# Maturing a nanobody against NosA

The target is the type III export apparatus protein NosA, from Vibrionaceae.

Target sequence: MLDQMMKSLAVTLGVEDFIASNNGSYDIEVDQMSLTIRKQSSWLVWETVLPFQFEQHLNYQQEQALKHCMQLSLKTLRNAQSTLTVDHNNQLMVQGKMSMVNAAQEEFYSQLSQHVNLVAQFSDLLEHQSVNHSVNHRVWIP

Starting nanobody, numbered sequentially along its chain: DVQLQESGGGLVQAGGSLRLSCAASGSIDSFFVMGWWRQAPGKEREFVARILSGIGSKLADSVKGRFTISIDSAENTLALQMNRLKPEDTAVYYCFALLHRQYWGQGTQVTVSS

Predicted starting complex, target first:
Amino acid sequence: MLDQMMKSLAVTLGVEDFIASNNGSYDIEVDQMSLTIRKQSSWLVWETVLPFQFEQHLNYQQEQALKHCMQLSLKTLRNAQSTLTVDHNNQLMVQGKMSMVNAAQEEFYSQLSQHVNLVAQFSDLLEHQSVNHSVNHRVWIP
Amino acid sequence: DVQLQESGGGLVQAGGSLRLSCAASGSIDSFFVMGWWRQAPGKEREFVARILSGIGSKLADSVKGRFTISIDSAENTLALQMNRLKPEDTAVYYCFALLHRQYWGQGTQVTVSS
């Protein structure tokens, strides 16, 4: 099931087939967004590492960025299967999951779509708060 | 139900430019992936470009440097700017979107004369 869904996803994204690791997990990068997908018991779990490393000494801008991310996380908690968490390297990440029981490809895409949307919003909050006042603005333009 | 409608196709001389647009009936920001595929007569449909909303974009190697893909959130449209067109770009161009399933437009013909 996961293998077929990942094959279909690669076609949709216009990239070469993704290759699973020995344990059946997928560690991929799409447009500089990291994505790890794995089976855990009866769940599919996916994770994206955000550009925020927890350190003992956060400056004011880092603290404000984290605060805004936590506020966004609280707003989405009621409606989303994805949560803000910290990995074993003290990096901020978004983790989402879905049950594999009666799972369909349409639900996989829907859940992944919501995950990517949250990643985009968190990444924007983190990048915006860390923009150097010396003129390097990173703005996506349509 | 999501509906996609392409516009901007037509006949153009080699070296010319066209801008394709795709109007979506739902909020364009809610789609996981939006993009363009094309199909020349007698060939299989091939990938042209896509945007992963809020993250980034990808173009096929055959169109890199000539085509640009973008989203206009205010008009709720996806655009494909096609520059330095070649006869081999002649095809029906399909807008597609992925949310919980793939949605396809009806296609717009692009013809590039030599």
């Amino acid at each position: 099931m996961l293998d077929q869904m990942m094959k279909s996803l690669a076609v949709t994204l216009g990239v070469e087939d993704f290759i699973a690791s020995n344990n059946g997990s997928y560690d991929i990068e799409v447009d500089q967004m990291s994505l790890t997908i794995r089976k855990q018991s009866s769940w599919l779990v996916w994770e994206t590492v955000l550009p925020f490393q927890f350190e003992q000494h956060l400056n004011y801008q880092q603290e404000q960025a984290l605060k805004h991310c936590m506020q966004l996380s609280l707003k989405t908690l009621r409606n989303a299967q994805s949560t803000l968490t910290v990995d074993h390297n003290n990096q901020l990440m978004v983790q989402g999951k879905m049950s594999m029981v009666n799972a369909a490809q349409e639900e996989f895409y829907s859940q992944l779509s919501q995950h990517v949307n949250l990643v985009a919003q968190f990444s924007d909050l983190l990048e915006h708060q860390s923009v150097n006042h010396s003129v390097n603005h990173r703005v996506w333009i349509p | 139900d999501v509906q996609l409608q392409e516009s901007g196709g037509g006949l153009v001389q080699a070296g010319g430019s066209l801008r394709l647009s795709c109007a979506a009936s739902g909020s364009i920001d809610s789609f996981f992936v939006m993009g363009w595929w094309r199909q020349a007569p007698g060939k299989e449909r091939e990938f042209v470009a896509r945007i992963l909303s809020g993250i980034g974009s990808k173009l096929a190697d055959s169109v890199k440097g000539r085509f640009t893909i973008s989203i206009d959130s205010a008009e709720n449209t996806l655009a494909l700017q096609m520059n330095r067109l070649k006869p081999e770009d002649t095809a029906v161009y399909y807008c597609f979107a992925l949310l919980h399933r793939q949605y396809w437009g009806q296609g717009t013909q692009v013809t590039v004369s030599s």

All structures and binding outcomes here are predictions from modeled interfaces, not measurements.

## Round 1

If L52->T/L98->Y is made, the nanobody is predicted to bind much worse. Originally, L52 in CDR2 rests against target V30 and V116, and L98 in CDR3 against target T12 and Y109. The variant has no reliable pose. Threonine may offer too little hydrophobic surface, or tyrosine too much bulk. The starting design remains the current lead.

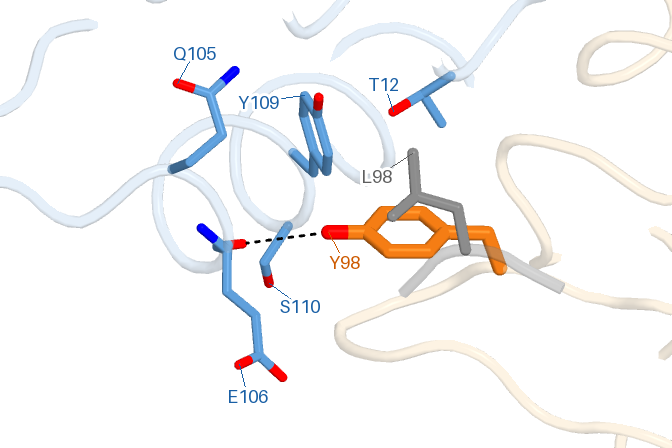
L98->Y near target T12 and Y109, with old side chains gray, new ones orange and target residues blue. Here and below, any dashes link polar atoms that lie close in one sampled model; the text goes by what most predictions agree on, which may be fewer bonds.

## Round 2

Consider D29->S/R50->E. Relative to the current lead, predicted affinity is sharply lowered. D29 in CDR1 only grazes target N117, but R50 in CDR2 forms a salt bridge with target D31 and a hydrogen bond to the target's L13 backbone. Glutamate would put like charges together, plausibly explaining why no credible complex emerges. The pair is dropped.

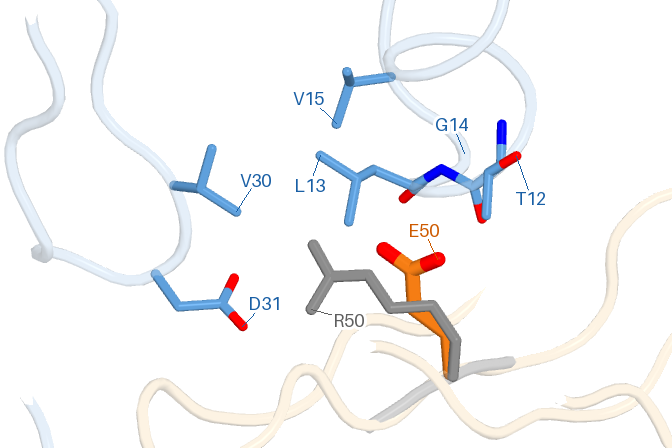
R50->E overlaid on the earlier pose, near target L13 and D31.

## Round 3

I55->F/S57->T is predicted to be favorable for binding. In CDR2, I55 contacts target D31, M33 and A120, while F55 covers target Q32, M33, V116 and A120. Binder L52 also gains contact with target M33. T57 gives up serine's backbone hydrogen bond to target D31, so wider hydrophobic packing seems the likelier benefit. This becomes the current lead.

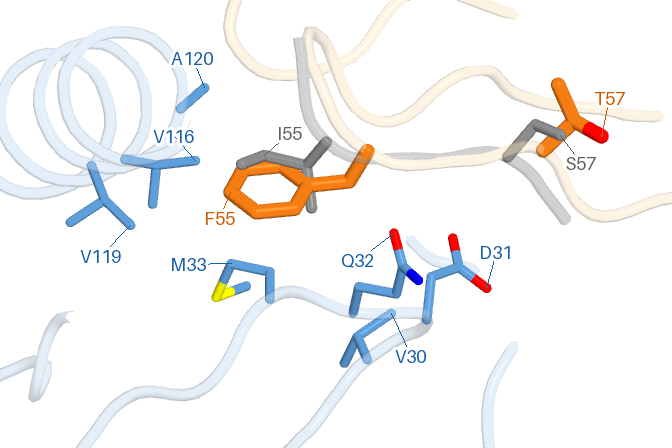
I55->F/S57->T beside target D31, M33, V116 and A120.

## Round 4

Within the nanobody, the R50->Y/S53->Q change greatly decreases predicted affinity. S53 in CDR2 merely brushes target V116 and A120, whereas tyrosine at 50 cannot reproduce arginine's salt bridge to target D31. That loss may be why the model cannot place the variant convincingly. Neither mutation is kept.

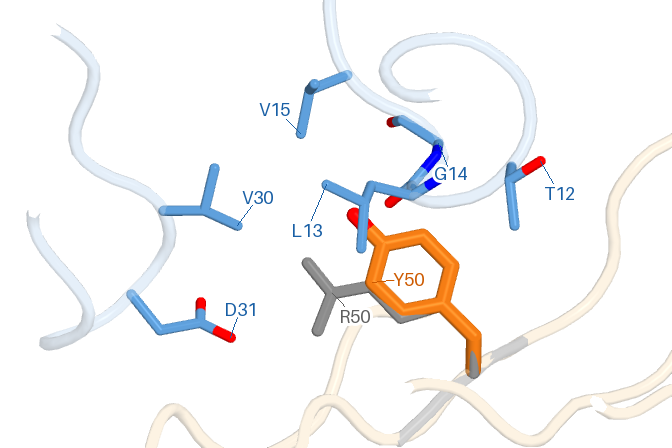
R50->Y overlaid on the earlier pose, near target L13 and D31.

## Round 5

The F55->G/K58->N variant, set against the current lead, is a far weaker binder in the model, with no settled pose. Glycine removes the ring spanning target M33, V116 and A120, probably a costly loss. Asparagine also shortens and neutralizes K58, a CDR2 residue lightly touching target L13 and G14. The lead stands.

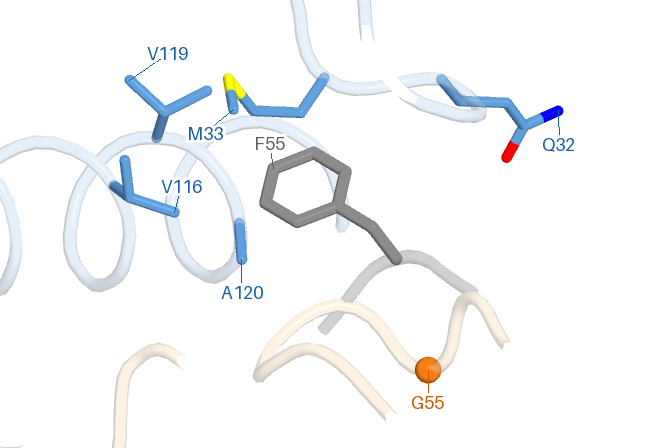
F55->G overlaid on the earlier pose, near target M33, V116 and A120.

## Round 6

Owing to K58->V/R101->H, the complex is predicted to weaken greatly. K58 lies at the edge of target L13 and G14, and R101 in CDR3 forms a salt bridge with target E106. Both replacements are shorter and largely uncharged, so either could underlie the lack of a dependable pose. Both are discarded.

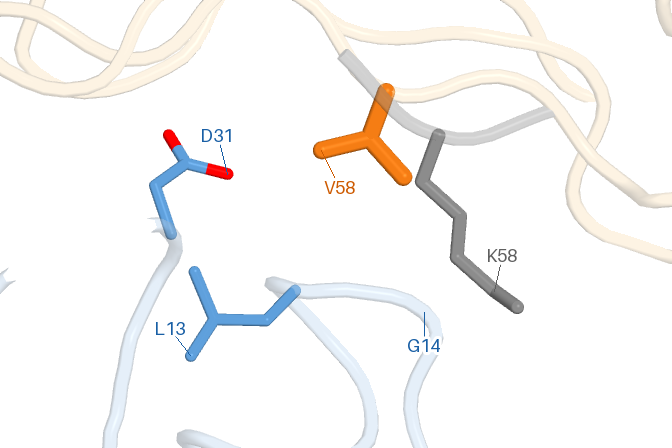
K58->V near target L13, G14 and D31.

## Round 7

If L52->F/S53->K is made, binding is expected to be much worse, and the pose becomes uncertain. Binder L52 fits against target strand residues V30 and M33, where a ring may be too large. Lysine at 53 would bring a charge toward nonpolar target V116 and A120. The current lead is unchanged.

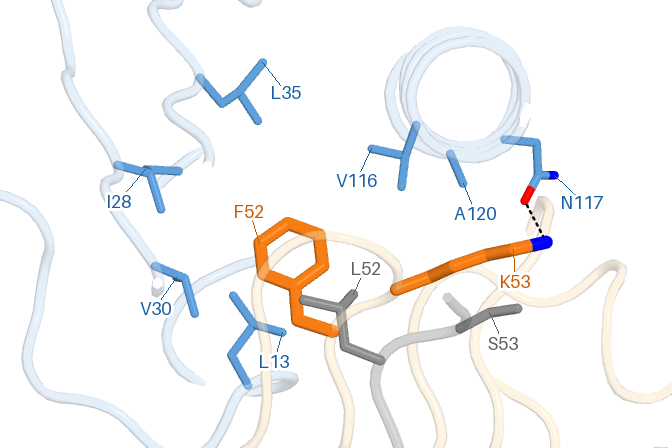
L52->F/S53->K near target V30, V116 and A120.

## Round 8

Consider L98->P/L99->D. Computed affinity falls far below that of the current lead, with no trustworthy pose. In CDR3, L98 leans on target Y109, and L99 skims target Y109, S110 and S113. Proline could distort the loop, while aspartate would be costly to bury against this helix. Neither is carried forward.

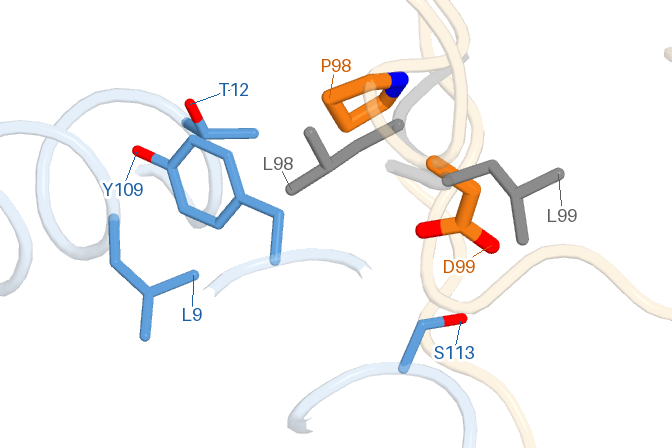
L98->P/L99->D overlaid on the earlier pose, near target Y109 and S113.

## Round 9

R50->K/F96->Y is predicted to be strongly unfavorable for binding, leaving no well-defined complex. Lysine keeps the charge but may not bridge target D31 and the L13 backbone as arginine's broad guanidinium group does. Tyrosine adds a hydroxyl where F96, at the base of CDR3, meets target T12. Either could be responsible, and both are dropped.

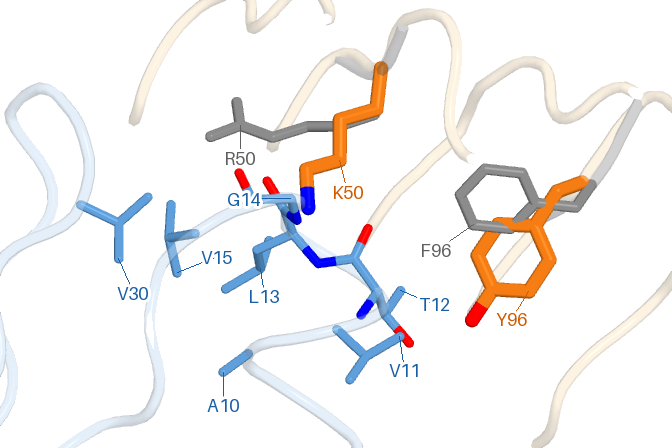
R50->K/F96->Y overlaid on the earlier pose, near target T12 and L13.

## Round 10

Within the nanobody, the F32->L/G56->K change steeply decreases modeled affinity. F32 in CDR1 lies against target L9, L112, S113 and V116, and G56 in CDR2 sits just beside target D31. Leucine offers less surface, while lysine replaces a flexible glycine that the loop may need. Without a reliable pose, the cause stays open. The lead stands.

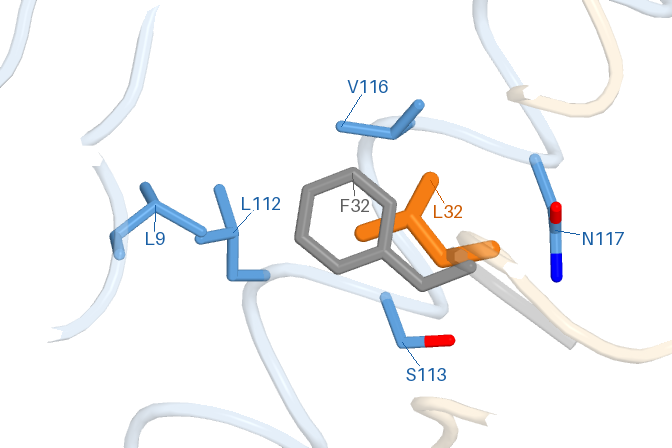
F32->L overlaid on the earlier pose, near target L9, L112 and V116.

## Round 11

The F32->T/G56->Q variant, set against the current lead, is predicted to be a much weaker binder, again without a convincing pose. Threonine is small and polar for the patch around target L112 and V116, and glutamine again displaces the glycine beside target D31. The pair is rejected.

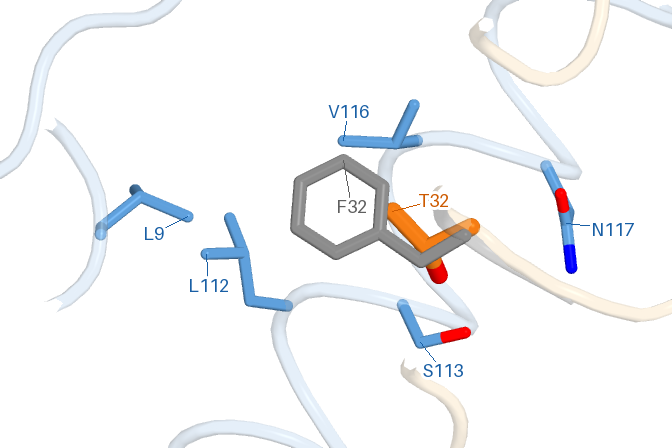
F32->T overlaid on the earlier pose, near target L9, L112 and V116.

## Round 12

Owing to F32->L/K58->R, the modeled complex strengthens. L32 retains target S113 and V116 but loses L9 and L112. Where lysine made only glancing contact, R58 hydrogen-bonds to the target's G14 backbone and lies along G14 and V15. Binder L99 also gains a backbone hydrogen bond to target S113. This becomes the current lead. Leucine is thus tolerated at 32 alongside R58, casting suspicion on G56->K in round 10.

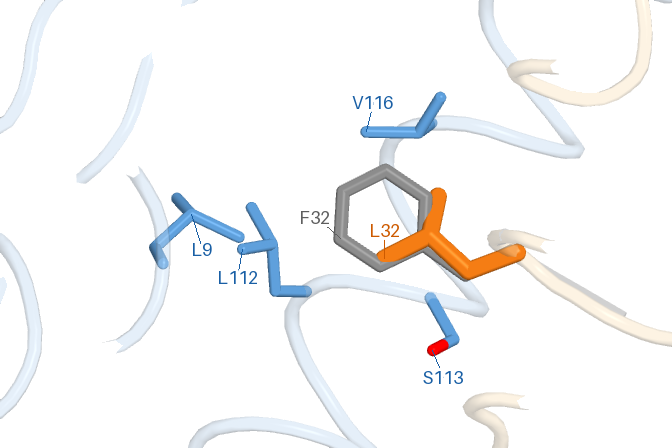
F32->L near target L9, L112, S113 and V116.

## Round 13

If D29->L/T57->L is made, the nanobody is predicted to bind worse. Position 29 loses its faint contact with target N117, and L57, like threonine, scarcely reaches target D31. Binder Q102 gains a hydrogen bond to target T12. These contacts do not explain the decline, though both leucines may be left exposed to water. The lead is retained.

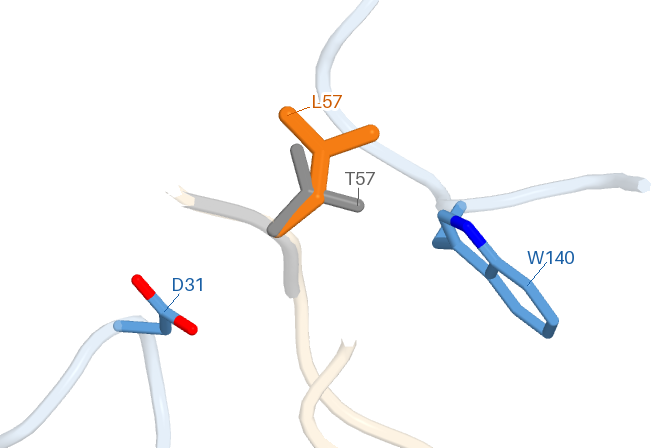
T57->L with target D31 and W140.

## Round 14

Consider V33->P/L98->I. Relative to the current lead, expected affinity is greatly lowered, and no dependable pose remains. V33 in CDR1 contacts target T12, as does L98, which also reaches target Y109. Proline removes a backbone hydrogen-bond donor, and isoleucine branches closer to the backbone, so either may disturb the fit. Both are discarded.

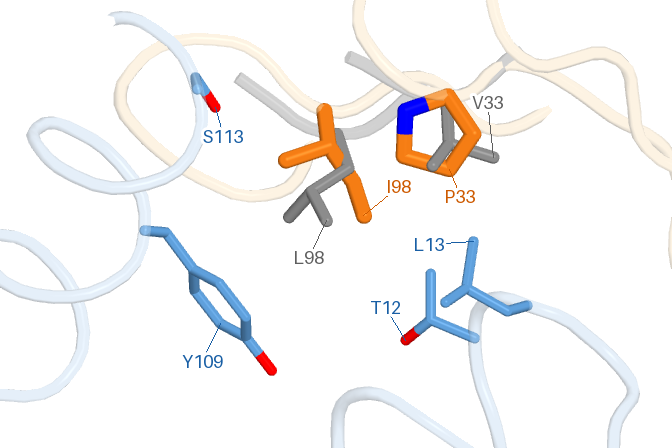
V33->P/L98->I overlaid on the earlier pose, near target T12 and Y109.

## Round 15

L99->Y/H100->D is favorable for predicted binding. Y99 keeps the backbone hydrogen bond to target S113, adds one between its backbone and that of target S110, and rests on both serines. D100 keeps histidine's contact with target S110 and adds E106, despite their like charges. Tyrosine's closer fit to the helix may outweigh that repulsion. The pair joins the current lead.

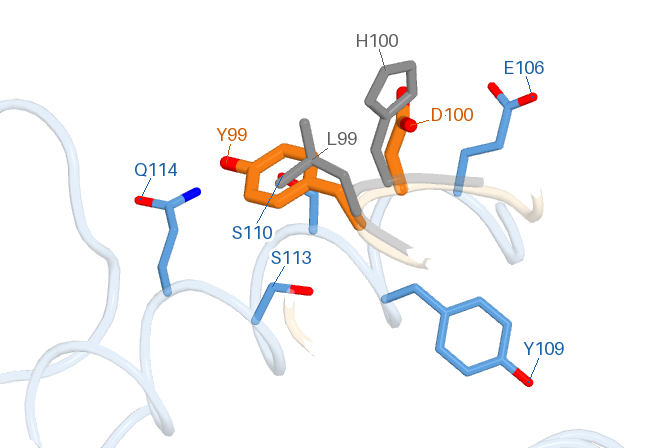
L99->Y/H100->D beside target E106, S110 and S113.

## Round 16

Within the nanobody, the S53->I/F96->L change increases predicted affinity. Position 53 shifts its light contact from target V116 and N117 to A120, and L96 touches target T12 less than phenylalanine did. Elsewhere, binder V33 gains target L13 and Y99 gains hydrogen bonds to target S110 and Q114, though L98 loses target Y109. The benefit may therefore be an indirect resettling of the interface. This becomes the current lead.

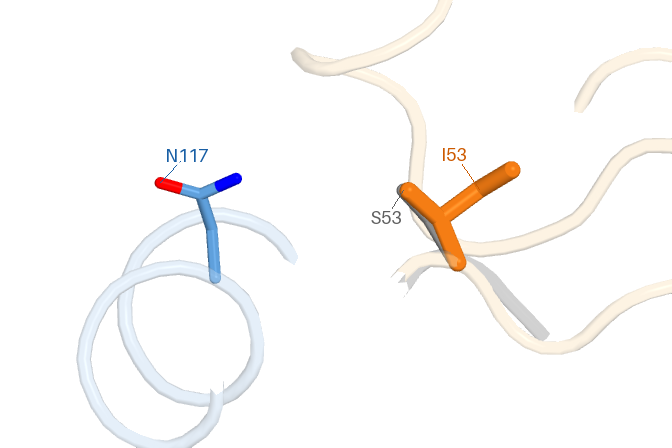
S53->I near target N117.

## Round 17

The G56->N/R101->L variant, set against the current lead, is computed to be a far weaker binder. N56 presses more closely on target D31 than glycine did, and L101 still touches target E106 but cannot complement its charge. Binder L98 regains target Y109, while Y99 loses its hydrogen bond to target Q114. These modest shifts hardly explain so large a drop; losing glycine's flexibility or arginine's charge may matter. Neither mutation is kept.

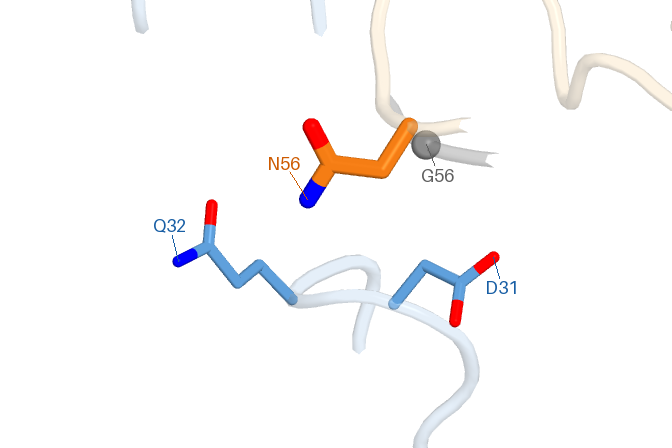
G56->N beside target D31 and Q32.

## The final design

The round 16 design is the best overall, with a confidently modeled interface and far better predicted binding than the start. It carries F32->L/S53->I/I55->F/S57->T/K58->R/F96->L/L99->Y/H100->D.

Final sequence: DVQLQESGGGLVQAGGSLRLSCAASGSIDSFLVMGWWRQAPGKEREFVARILIGFGTRLADSVKGRFTISIDSAENTLALQMNRLKPEDTAVYYCLALYDRQYWGQGTQVTVSS

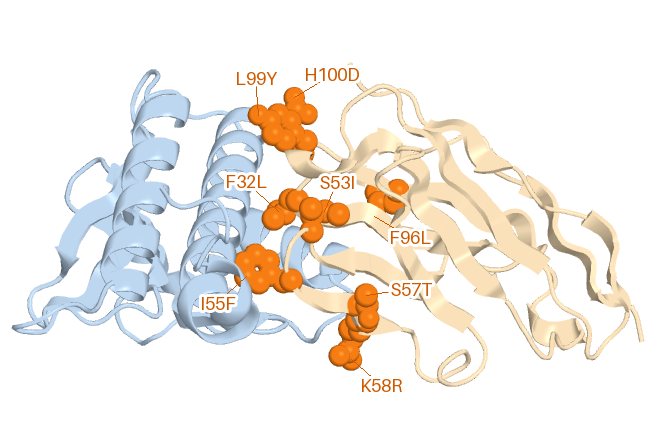
The final complex, with the target pale blue, the nanobody pale orange and mutated side chains as orange spheres.

## What this target wants

Because mutations come in pairs, preferences at single positions are inferences. The predictions favor hydrophobic cover for the patch around target V30, M33, L112, V116 and A120, supplied by binder L32, L52 and the aromatic F55. Around target V11 to G14, binder V33, L98 and framework residues W37 and F47 add packing, and Q102 hydrogen-bonds to target T12.

They also favor long, positive side chains facing the target's loops: R50 for D31 and the L13 backbone, and R58 for the G14 backbone. Along the target helix, binder Y99 combines packing with hydrogen bonds to S110, S113 and Q114, and R101 sits against E106.

The predictions argue against replacing binder R50, L52, G56, L98 or R101, since every variant that does so fares much worse, even with conservative substitutions. Shortening 55 or 58, putting proline at 33 or 98, and adding leucines at the peripheral positions 29 and 57 also appear only in designs predicted to bind less well.